# Minibinder design against a PRC-barrel domain-containing protein

The target was a PRC-barrel domain-containing protein from Candidatus Saccharibacteria bacterium.

Target sequence: MLLPIKRLLDAPIMSLQTGAELARTTSPIVDPRKMTIVAFYVEGKLLEASPSVLHVIDIRELSDIGMIIDDSDKLMSTDGLVRLQEVIGYDFEPIGVQVVDEQNHKYGKVSDYAIDPESYTIQQIYTEQSLIKSLSNVSNVIHRSQIISVTNEKIVVKSPTVPAEEVEATNLSRAFVNPFRTKPQQETMEK

Starting binder: MSEREKEFNRRARELSELVEKGSISLEELKEKFEELRKIVGDDEKLRNMAEMLFRYFEREIKKR

Folding the sequences together gives this model.
């Protein structure tokens, strides 16, 4: 089941060692190169570091009601976390990023996104327009496989009307869409 | 920390050790969590924490 990121904000973080709530999440840290959450910023009254972070590798359980970690030593400053500091340095926040297609037609701005709770990968992106259409609340849902490129300024996607599935018998463009794709979008859609 | 919270923490630690050792069945886990629910009563925070622990331990047992 995918988890919307908004359900993971202000989420309690529980110690497995003590059963106590140690902190709550404030915002995710997303690596735009992989579209994956690598850590969360956290806040708690007993935390001395500011900012404090929780690396996703230290999360024992992620659910719709909170998170479990071993103990408080997993909530730390960014000091010495060289790879995390690199990701923070991209200064990437998916919410509010403009979504366009390959012809630079605008599809709205990211209003929410959903992750796979086992891999922390962003699997779906929701634009502003996806909540305006009463007939389909998910009509502007962009799947990870439709994403061509990501920058701080925009997310470039395939057109929503692109045929997505391969067909063995009739495979003009689909012969180039081998099911073992090397990136999140179909090669026949890339310029 | 309240006495209820201290008792919850103690039981959570004990269950964690039993699950880690493989010394508890799913049926026994459910029994322990029924006891834990009585201890937490109507404390919403502790109820949520108990629910998270149950989901986690249940998964850990089923992996075996």
């Amino acid at each position: 089941m995918l988890l919307p990121i908004k359900r993971l904000l202000d989420a309690p973080i529980m110690s497995l060692q003590t059963g106590a709530e140690l902190a709550r999440t404030t915002s995710p840290i997303v690596d735009p190169r992989k579209m994956t959450i690598v850590a969360f910023y956290v806040e708690g009254k007993l935390l001395e570091a500011s900012p404090s972070v929780l690396h996703v590798i230290d999360i024992r359980e992620l659910s719709d009601i909170g998170m479990i970690i071993d103990d408080s030593d997993k909530l730390m400053s960014t000091d010495g976390l060289v790879r995390l500091q690199e990701v923070i340095g991209y200064d990437f926040e998916p919410i509010g990023v403009q979504v366009v297609d390959e012809q630079n037609h605008k599809y709205g701005k990211v209003s929410d996104y959903a992750i796979d709770p086992e891999s922390y990968t962003i699997q779906q992106i929701y634009t502003e327009q996806s909540l305006i259409k009463s007939l389909s609340n998910v009509s502007n849902v962009i799947h990870r496989s439709q994403i061509i490129s990501v920058t701080n300024e925009k997310i470039v996607v395939k057109s929503p009307t692109v045929p997505a599935e391969e067909v063995e018998a009739t495979n003009l463009s689909r012969a180039f869409v081998n099911p073992f794709r090397t990136k999140p979008q179909q090669e026949t859609m890339e310029k | 920390m309240s006495e209820r919270e201290k008792e919850f923490n103690r039981r959570a630690r004990e269950l964690s050790e039993l699950v880690e050792k493989g010394s508890i069945s799913l049926e026994e886990l459910k029994e322990k969590f029924e006891e834990l629910r009585k201890i937490v009563g109507d404390d919403e925070k502790l109820r949520n924490m108990a629910e998270m622990l149950f989901r986690y331990f249940e998964r850990e047992i089923k992996k075996r």

All structures and effects on binding described here were computed, and none was tested experimentally.

## Step 1: Asn9Gln + Glu34Ala

For predicted binding, Asn9Gln + Glu34Ala was highly beneficial, and both mutations were kept. In binder helix 1, Asn9 had hydrogen-bonded to the backbone of target Thr18; the longer Gln9 gave that up and lay against loop residues Gly19 and Ala20. Position 34, in helix 2, had no steady target contact. These contacts did not explain so large a gain.

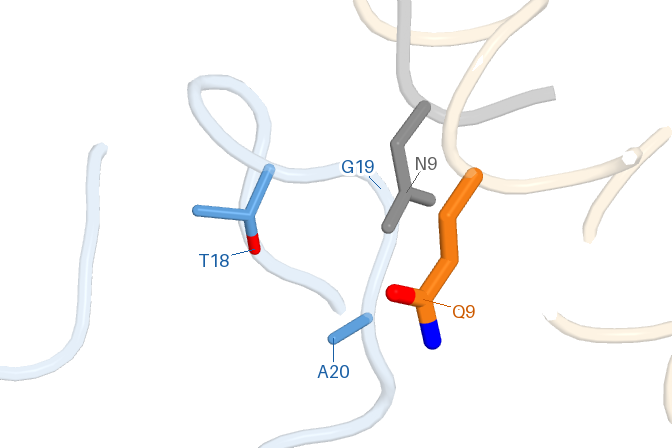
Asn9Gln beside target Thr18, Gly19 and Ala20, with the old side chain gray, the new one orange and target residues blue. These views use one predicted model apiece and draw its polar contacts as dashes; a bond that most other predictions lack is treated as absent in the text.

## Step 2: Val40Leu + Met49Leu

Introducing Val40Leu + Met49Leu raised predicted affinity, and both were carried forward. In helix 3, Leu49 kept methionine's contact with target Met14 and traded Ala20 and Glu21 for Pro12, a plausibly better match for a nonpolar side chain. Binder Tyr56 gained a hydrogen bond to target Arg60, while binder Lys45 left Glu21. Position 40, in helix 2, made no lasting target contact.

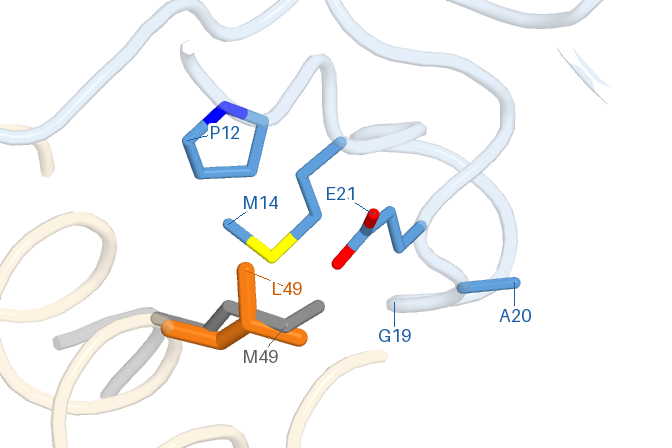
Met49Leu with target Pro12, Met14, Gly19, Ala20 and Glu21.

## Step 3: Gln9Lys + Tyr56Ala + Phe57Tyr

Were the binder to take on Gln9Lys + Tyr56Ala + Phe57Tyr, the predicted result would be a large loss of binding. No reliable complex emerged. In helix 3, Tyr56 had covered target Leu16, Arg60, Glu61 and Ile68, and Phe57 had touched Leu16. Removing the tyrosine ring was a likely cause, though it was not isolated.

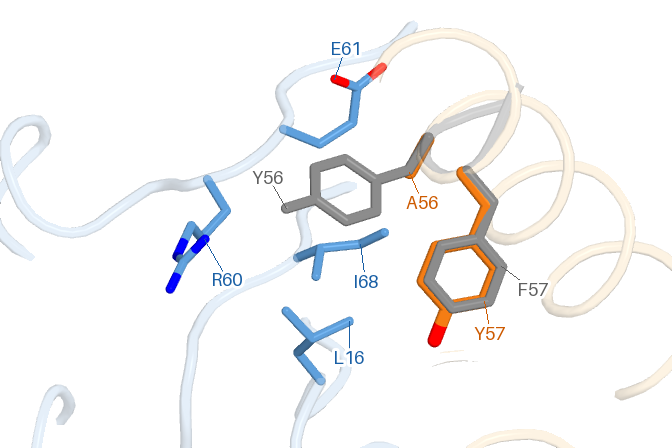
Tyr56Ala + Phe57Tyr laid onto the earlier pose, with target Leu16, Arg60, Glu61 and Ile68.

## Step 4: Gln9Met + Met52Leu

The Gln9Met + Met52Leu mutant was expected to bind less avidly than the best design so far. Met9 added contact with target Thr18. In helix 3, Leu52 met the same target residues as Met52: Met14, Ile65, Gly66, Met67 and Ile68. Branched leucine may have fitted there less well than flexible methionine, but the contacts revealed no clear cause.

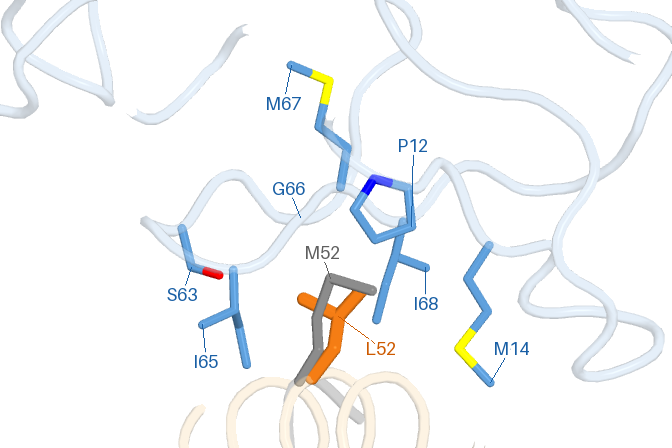
Met52Leu with target Met14, Ile65, Gly66, Met67 and Ile68.

## Step 5: Leu53Ile + Tyr56Asn

Against the target, the Leu53Ile + Tyr56Asn variant performed far worse in prediction than the best design so far. Its placement became uncertain. Binder Leu53, in helix 3, had rested on target Met14. Asparagine at 56 could still form hydrogen bonds, but probably lacked the size to span target Leu16 and Ile68. Either mutation could have contributed.

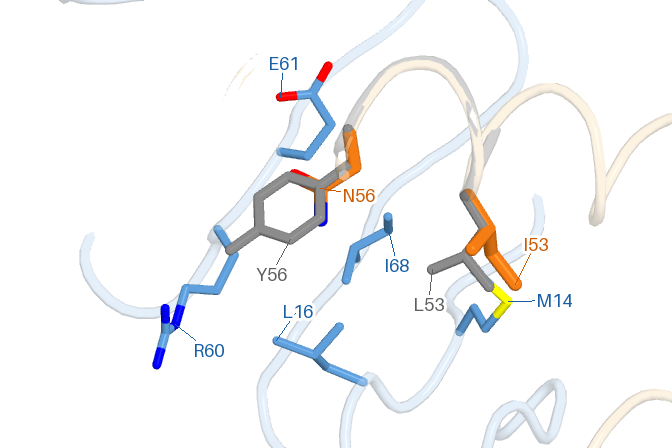
Leu53Ile + Tyr56Asn laid onto the earlier pose, with target Met14, Leu16, Arg60, Glu61 and Ile68.

## Step 6: Ser16Tyr + Arg59Asn

Given Ser16Tyr + Arg59Asn, the binder was predicted to bind about as before, and neither was kept. In helix 1, Tyr16 leaned on target Leu16, which serine had only grazed. In helix 3, Asn59 lost arginine's salt bridge to target Glu61. New contacts, including a hydrogen bond from binder Asn48 to the target Ile65 backbone, may have offset that loss.

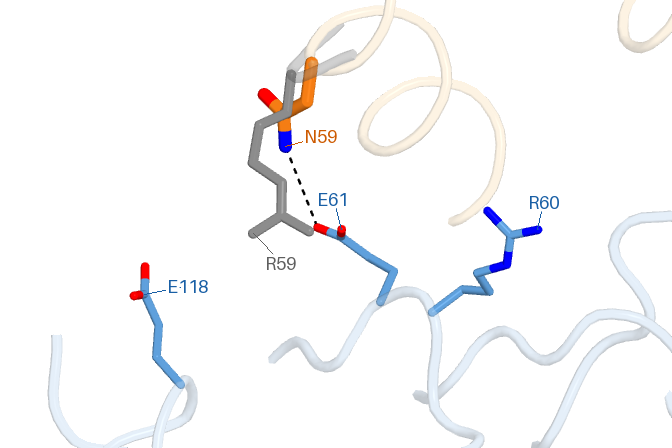
Arg59Asn with target Arg60, Glu61 and Glu118.

## Step 7: Tyr56Phe + Arg59Tyr

For modeled binding, Tyr56Phe + Arg59Tyr was very harmful. Binder Phe56 kept tyrosine's neighbors but, lacking the hydroxyl, lost the hydrogen bond to target Arg60. Tyr59 lost the salt bridge to target Glu61. Since step 6 had tolerated losing that bridge, the hydroxyl was the stronger suspect, although a bulky ring at 59 could also have hurt.

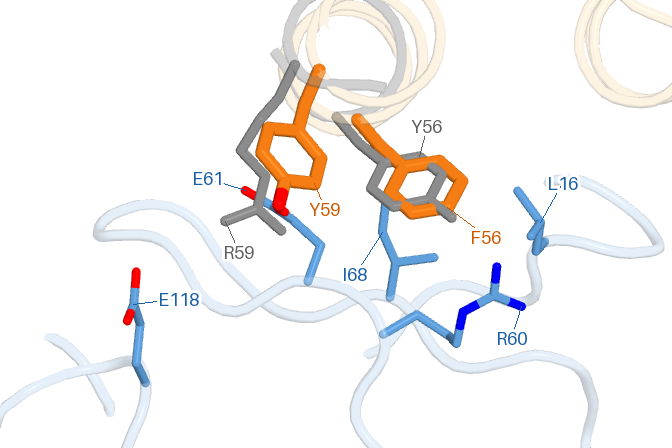
Tyr56Phe + Arg59Tyr with target Leu16, Arg60, Glu61 and Ile68.

## Step 8: Glu51Met + Met52Arg

Introducing Glu51Met + Met52Arg sharply lowered predicted affinity. The binder had no dependable position on the target. Glu51, in helix 3, had lain against target Ile65. Arginine at 52 would have put a charge among target Met14, Ile65 and Ile68, where shedding its water was probably costly.

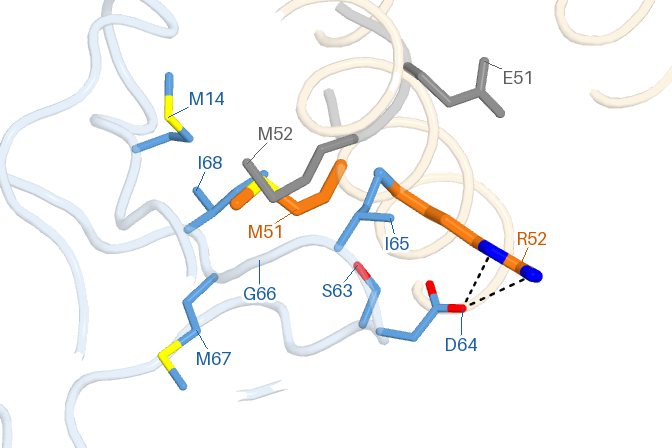
Glu51Met + Met52Arg with target Met14, Ile65, Gly66, Met67 and Ile68.

## Step 9: Leu49Tyr + Leu53Ile

With Leu49Tyr + Leu53Ile, the computed result was a large loss of binding. Binder Tyr49 left target Pro12 and hydrogen-bonded to Glu21, while Ile53 added Ile68 to its Met14 contact. Binder Arg13, in helix 1, left target Thr18. The bulky ring or isoleucine's branching near the backbone may have disturbed the fit around Met14, despite the new contacts.

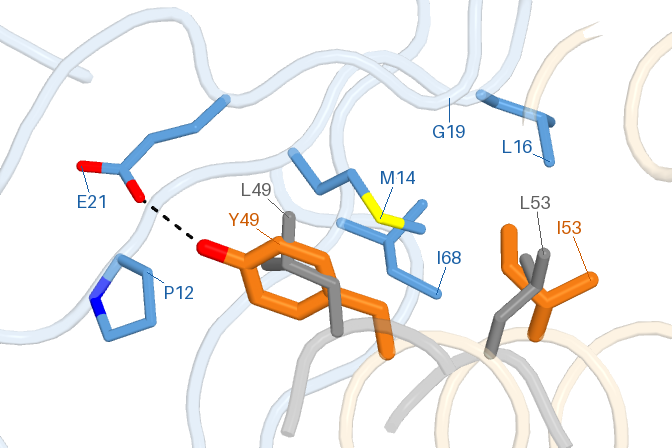
Leu49Tyr + Leu53Ile with target Pro12, Met14, Glu21 and Ile68.

## Step 10: Ser16Ala + Leu49Gln + Phe57Glu

The Ser16Ala + Leu49Gln + Phe57Glu mutant was predicted to bind less avidly than the best design so far. Binder Gln49 exchanged contact with target Pro12 for a hydrogen bond to the Gly19 backbone. Ala16 and Glu57 only brushed target Leu16. Polar side chains beside target Met14 and Leu16 plausibly cost more than the bond returned.

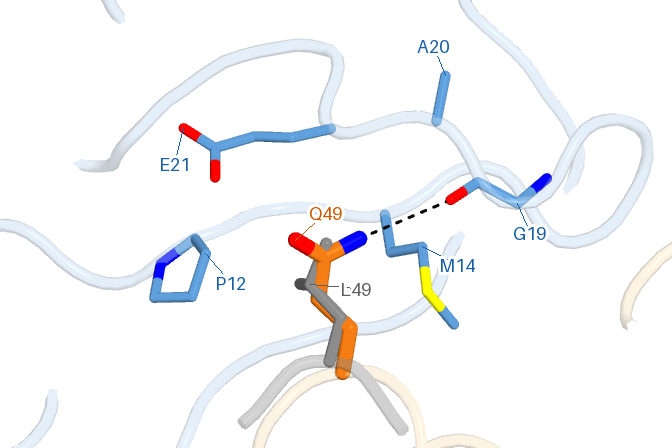
Leu49Gln with target Pro12, Met14, Gly19, Ala20 and Glu21.

## Step 11: Lys32Arg + Asn48Thr

The Lys32Arg + Asn48Thr variant performed better in prediction than the best design so far and replaced it. Position 32, in helix 2, had no steady target contact. In helix 3, Asn48 had grazed target Ile65; Thr48 also grazed Pro12. Binder Met52 now reached Pro12, and Lys45 and Leu49 reached target Glu21, though Arg13 left Thr18. A subtle reseating of helix 3 may have helped.

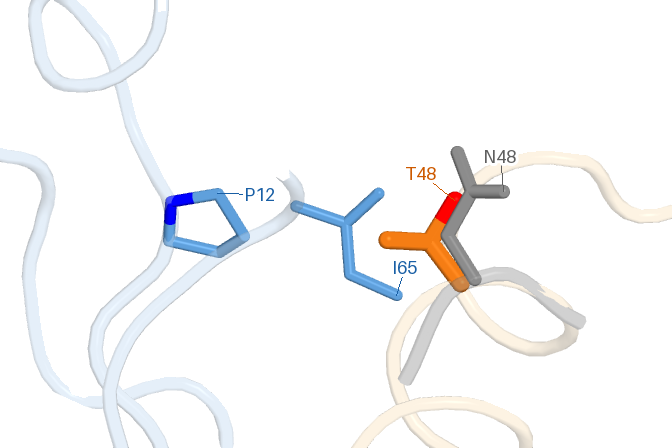
Asn48Thr with target Pro12 and Ile65.

## Step 12: Phe8Asn + Leu49Val + Tyr56Leu

Given Phe8Asn + Leu49Val + Tyr56Leu, the binder was expected to bind far worse. No convincing complex was found. Phe8, in helix 1, had covered target Met14 and Gly19, and Leu49 had also touched Met14. Shrinking both probably uncovered that methionine, while Leu56 could not hydrogen-bond to target Arg60.

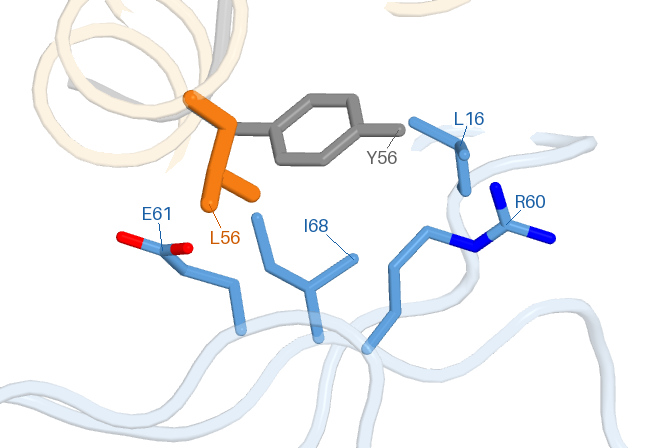
Tyr56Leu laid onto the earlier pose, with target Leu16, Arg60, Glu61 and Ile68.

## Step 13: Lys45Pro + Phe57Leu

For predicted binding, Lys45Pro + Phe57Leu was harmful. Proline removed the salt bridge that binder Lys45, early in helix 3, had formed with target Glu21, and may have altered the local backbone. Leu57 lost phenylalanine's faint contact with target Leu16. Binder Met52 also slipped off target Met14.

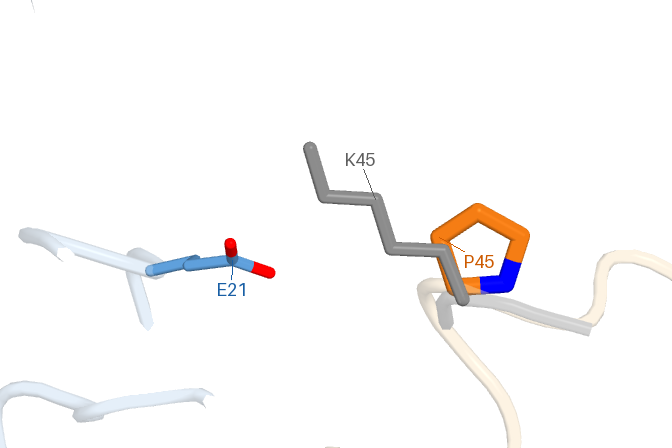
Lys45Pro with target Glu21.

## Step 14: Lys45Ile + Leu53Phe + Arg55Leu

Introducing Lys45Ile + Leu53Phe + Arg55Leu lowered modeled affinity. In helix 3, positions 45 and 55 lost their salt bridges to target Glu21 and Asp64, respectively. Phe53 additionally reached target Ile68, but binder Phe8 left Met14 and Gly19, perhaps through crowding. A new hydrogen bond from binder Ser16 to the target Leu16 backbone evidently did not compensate.

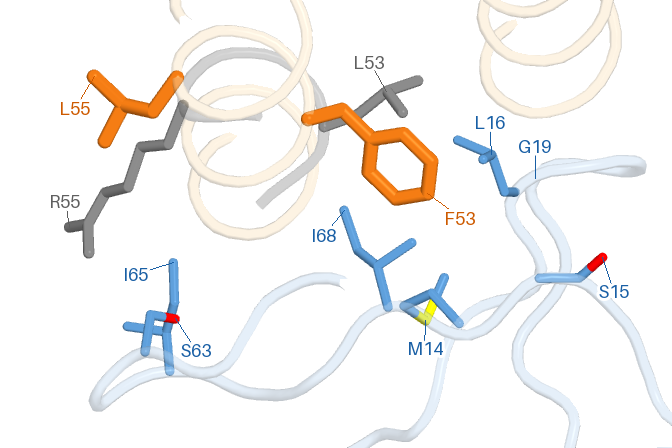
Leu53Phe + Arg55Leu with target Met14, Gly19, Ile65 and Ile68.

## Step 15: Phe8Leu + Met52Gln

Were the binder to take on Phe8Leu + Met52Gln, a large loss of binding would be expected. Its position could not be modeled reliably. Leu8 offered less surface to target Met14 than phenylalanine had. Gln52 resembled methionine in length, but its polar amide probably suited the nonpolar patch around target Met14 and Ile68 poorly.

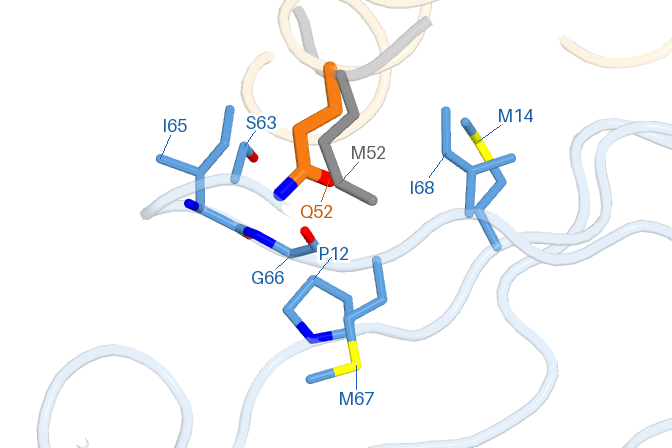
Phe8Leu + Met52Gln's position 52 change laid onto the earlier pose, with target Pro12, Met14, Ile65, Met67 and Ile68.

## Step 16: Ser16Val + Phe57Leu + Lys62Arg

The Ser16Val + Phe57Leu + Lys62Arg mutant was predicted to bind more avidly than the best design so far, and all three mutations were kept. Binder Val16 settled against target Leu16, a nonpolar pairing that plausibly helped, and Arg13 regained target Thr18. Leu57 and Arg62, late in helix 3, made no lasting target contact. Phe57Leu was thus tolerable here, pointing to Lys45Pro as the likelier problem in step 13.

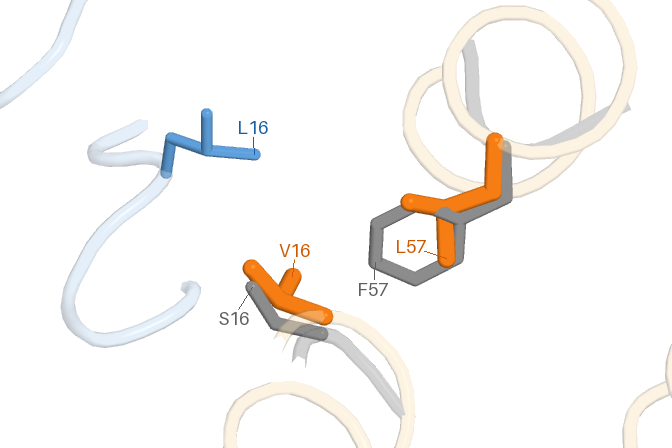
Ser16Val + Phe57Leu with target Leu16.

## Step 17: Val16Ala + Met52Glu

The Val16Ala + Met52Glu variant performed far worse in prediction than the best design so far. It yielded no trustworthy complex. Ala16 shortened the side chain facing target Leu16, and Glu52 would have buried a negative charge in methionine's nonpolar site. The charge was the likelier cause, since Ala16 had still allowed a complex in step 10.

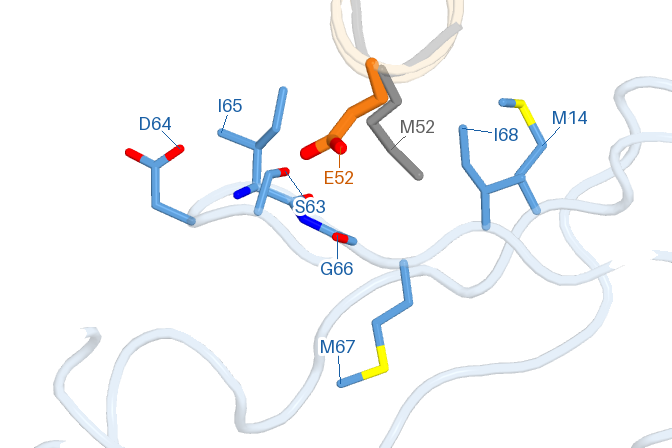
Met52Glu laid onto the earlier pose, with target Met14, Asp64, Ile65, Met67 and Ile68.

## The final design and what the target favored

The best design came from step 16, with a confidently modeled interface and far better predicted binding than the start. It carried Asn9Gln + Ser16Val + Lys32Arg + Glu34Ala + Val40Leu + Asn48Thr + Met49Leu + Phe57Leu + Lys62Arg.

Final binder: MSEREKEFQRRARELVELVEKGSISLEELKERFAELRKILGDDEKLRTLAEMLFRYLEREIRKR

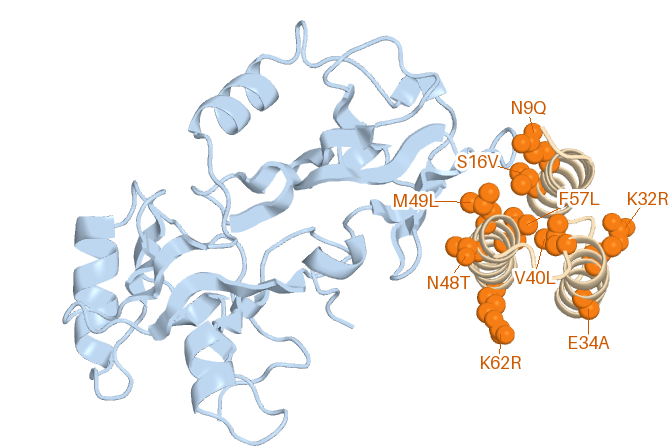
The final complex, with the target pale blue, the binder pale orange and side chains that differ from the start as orange spheres.

Because mutations always came in groups, each positional preference remained an inference. The predictions favored a nonpolar center, with binder Met52 lying across target Pro12, Met14 and Ile65 through Ile68, and binder Phe8, Leu49 and Leu53 surrounding Met14. Binder Tyr56 supplied both a ring for target Leu16 and Ile68 and a hydroxyl for Arg60. Every variant that replaced any of these binder residues in the best design so far fared worse.

At the rim, the predictions favored binder Gln9 by target Ala20, nonpolar Val16 by Leu16 and Thr48 by Ile65. Positive side chains suited the target's acidic residues: Lys45 by Glu21, Arg55 by Asp64 and Arg59 by Glu61, though the last appeared replaceable.

The predictions argued against charged or polar residues at binder position 52, any loss of the ring or hydroxyl at 56, smaller residues at 8, and added bulk or branching near the backbone at 49 and 53. Extra hydrogen bonds at the rim did not make up for a disturbed center.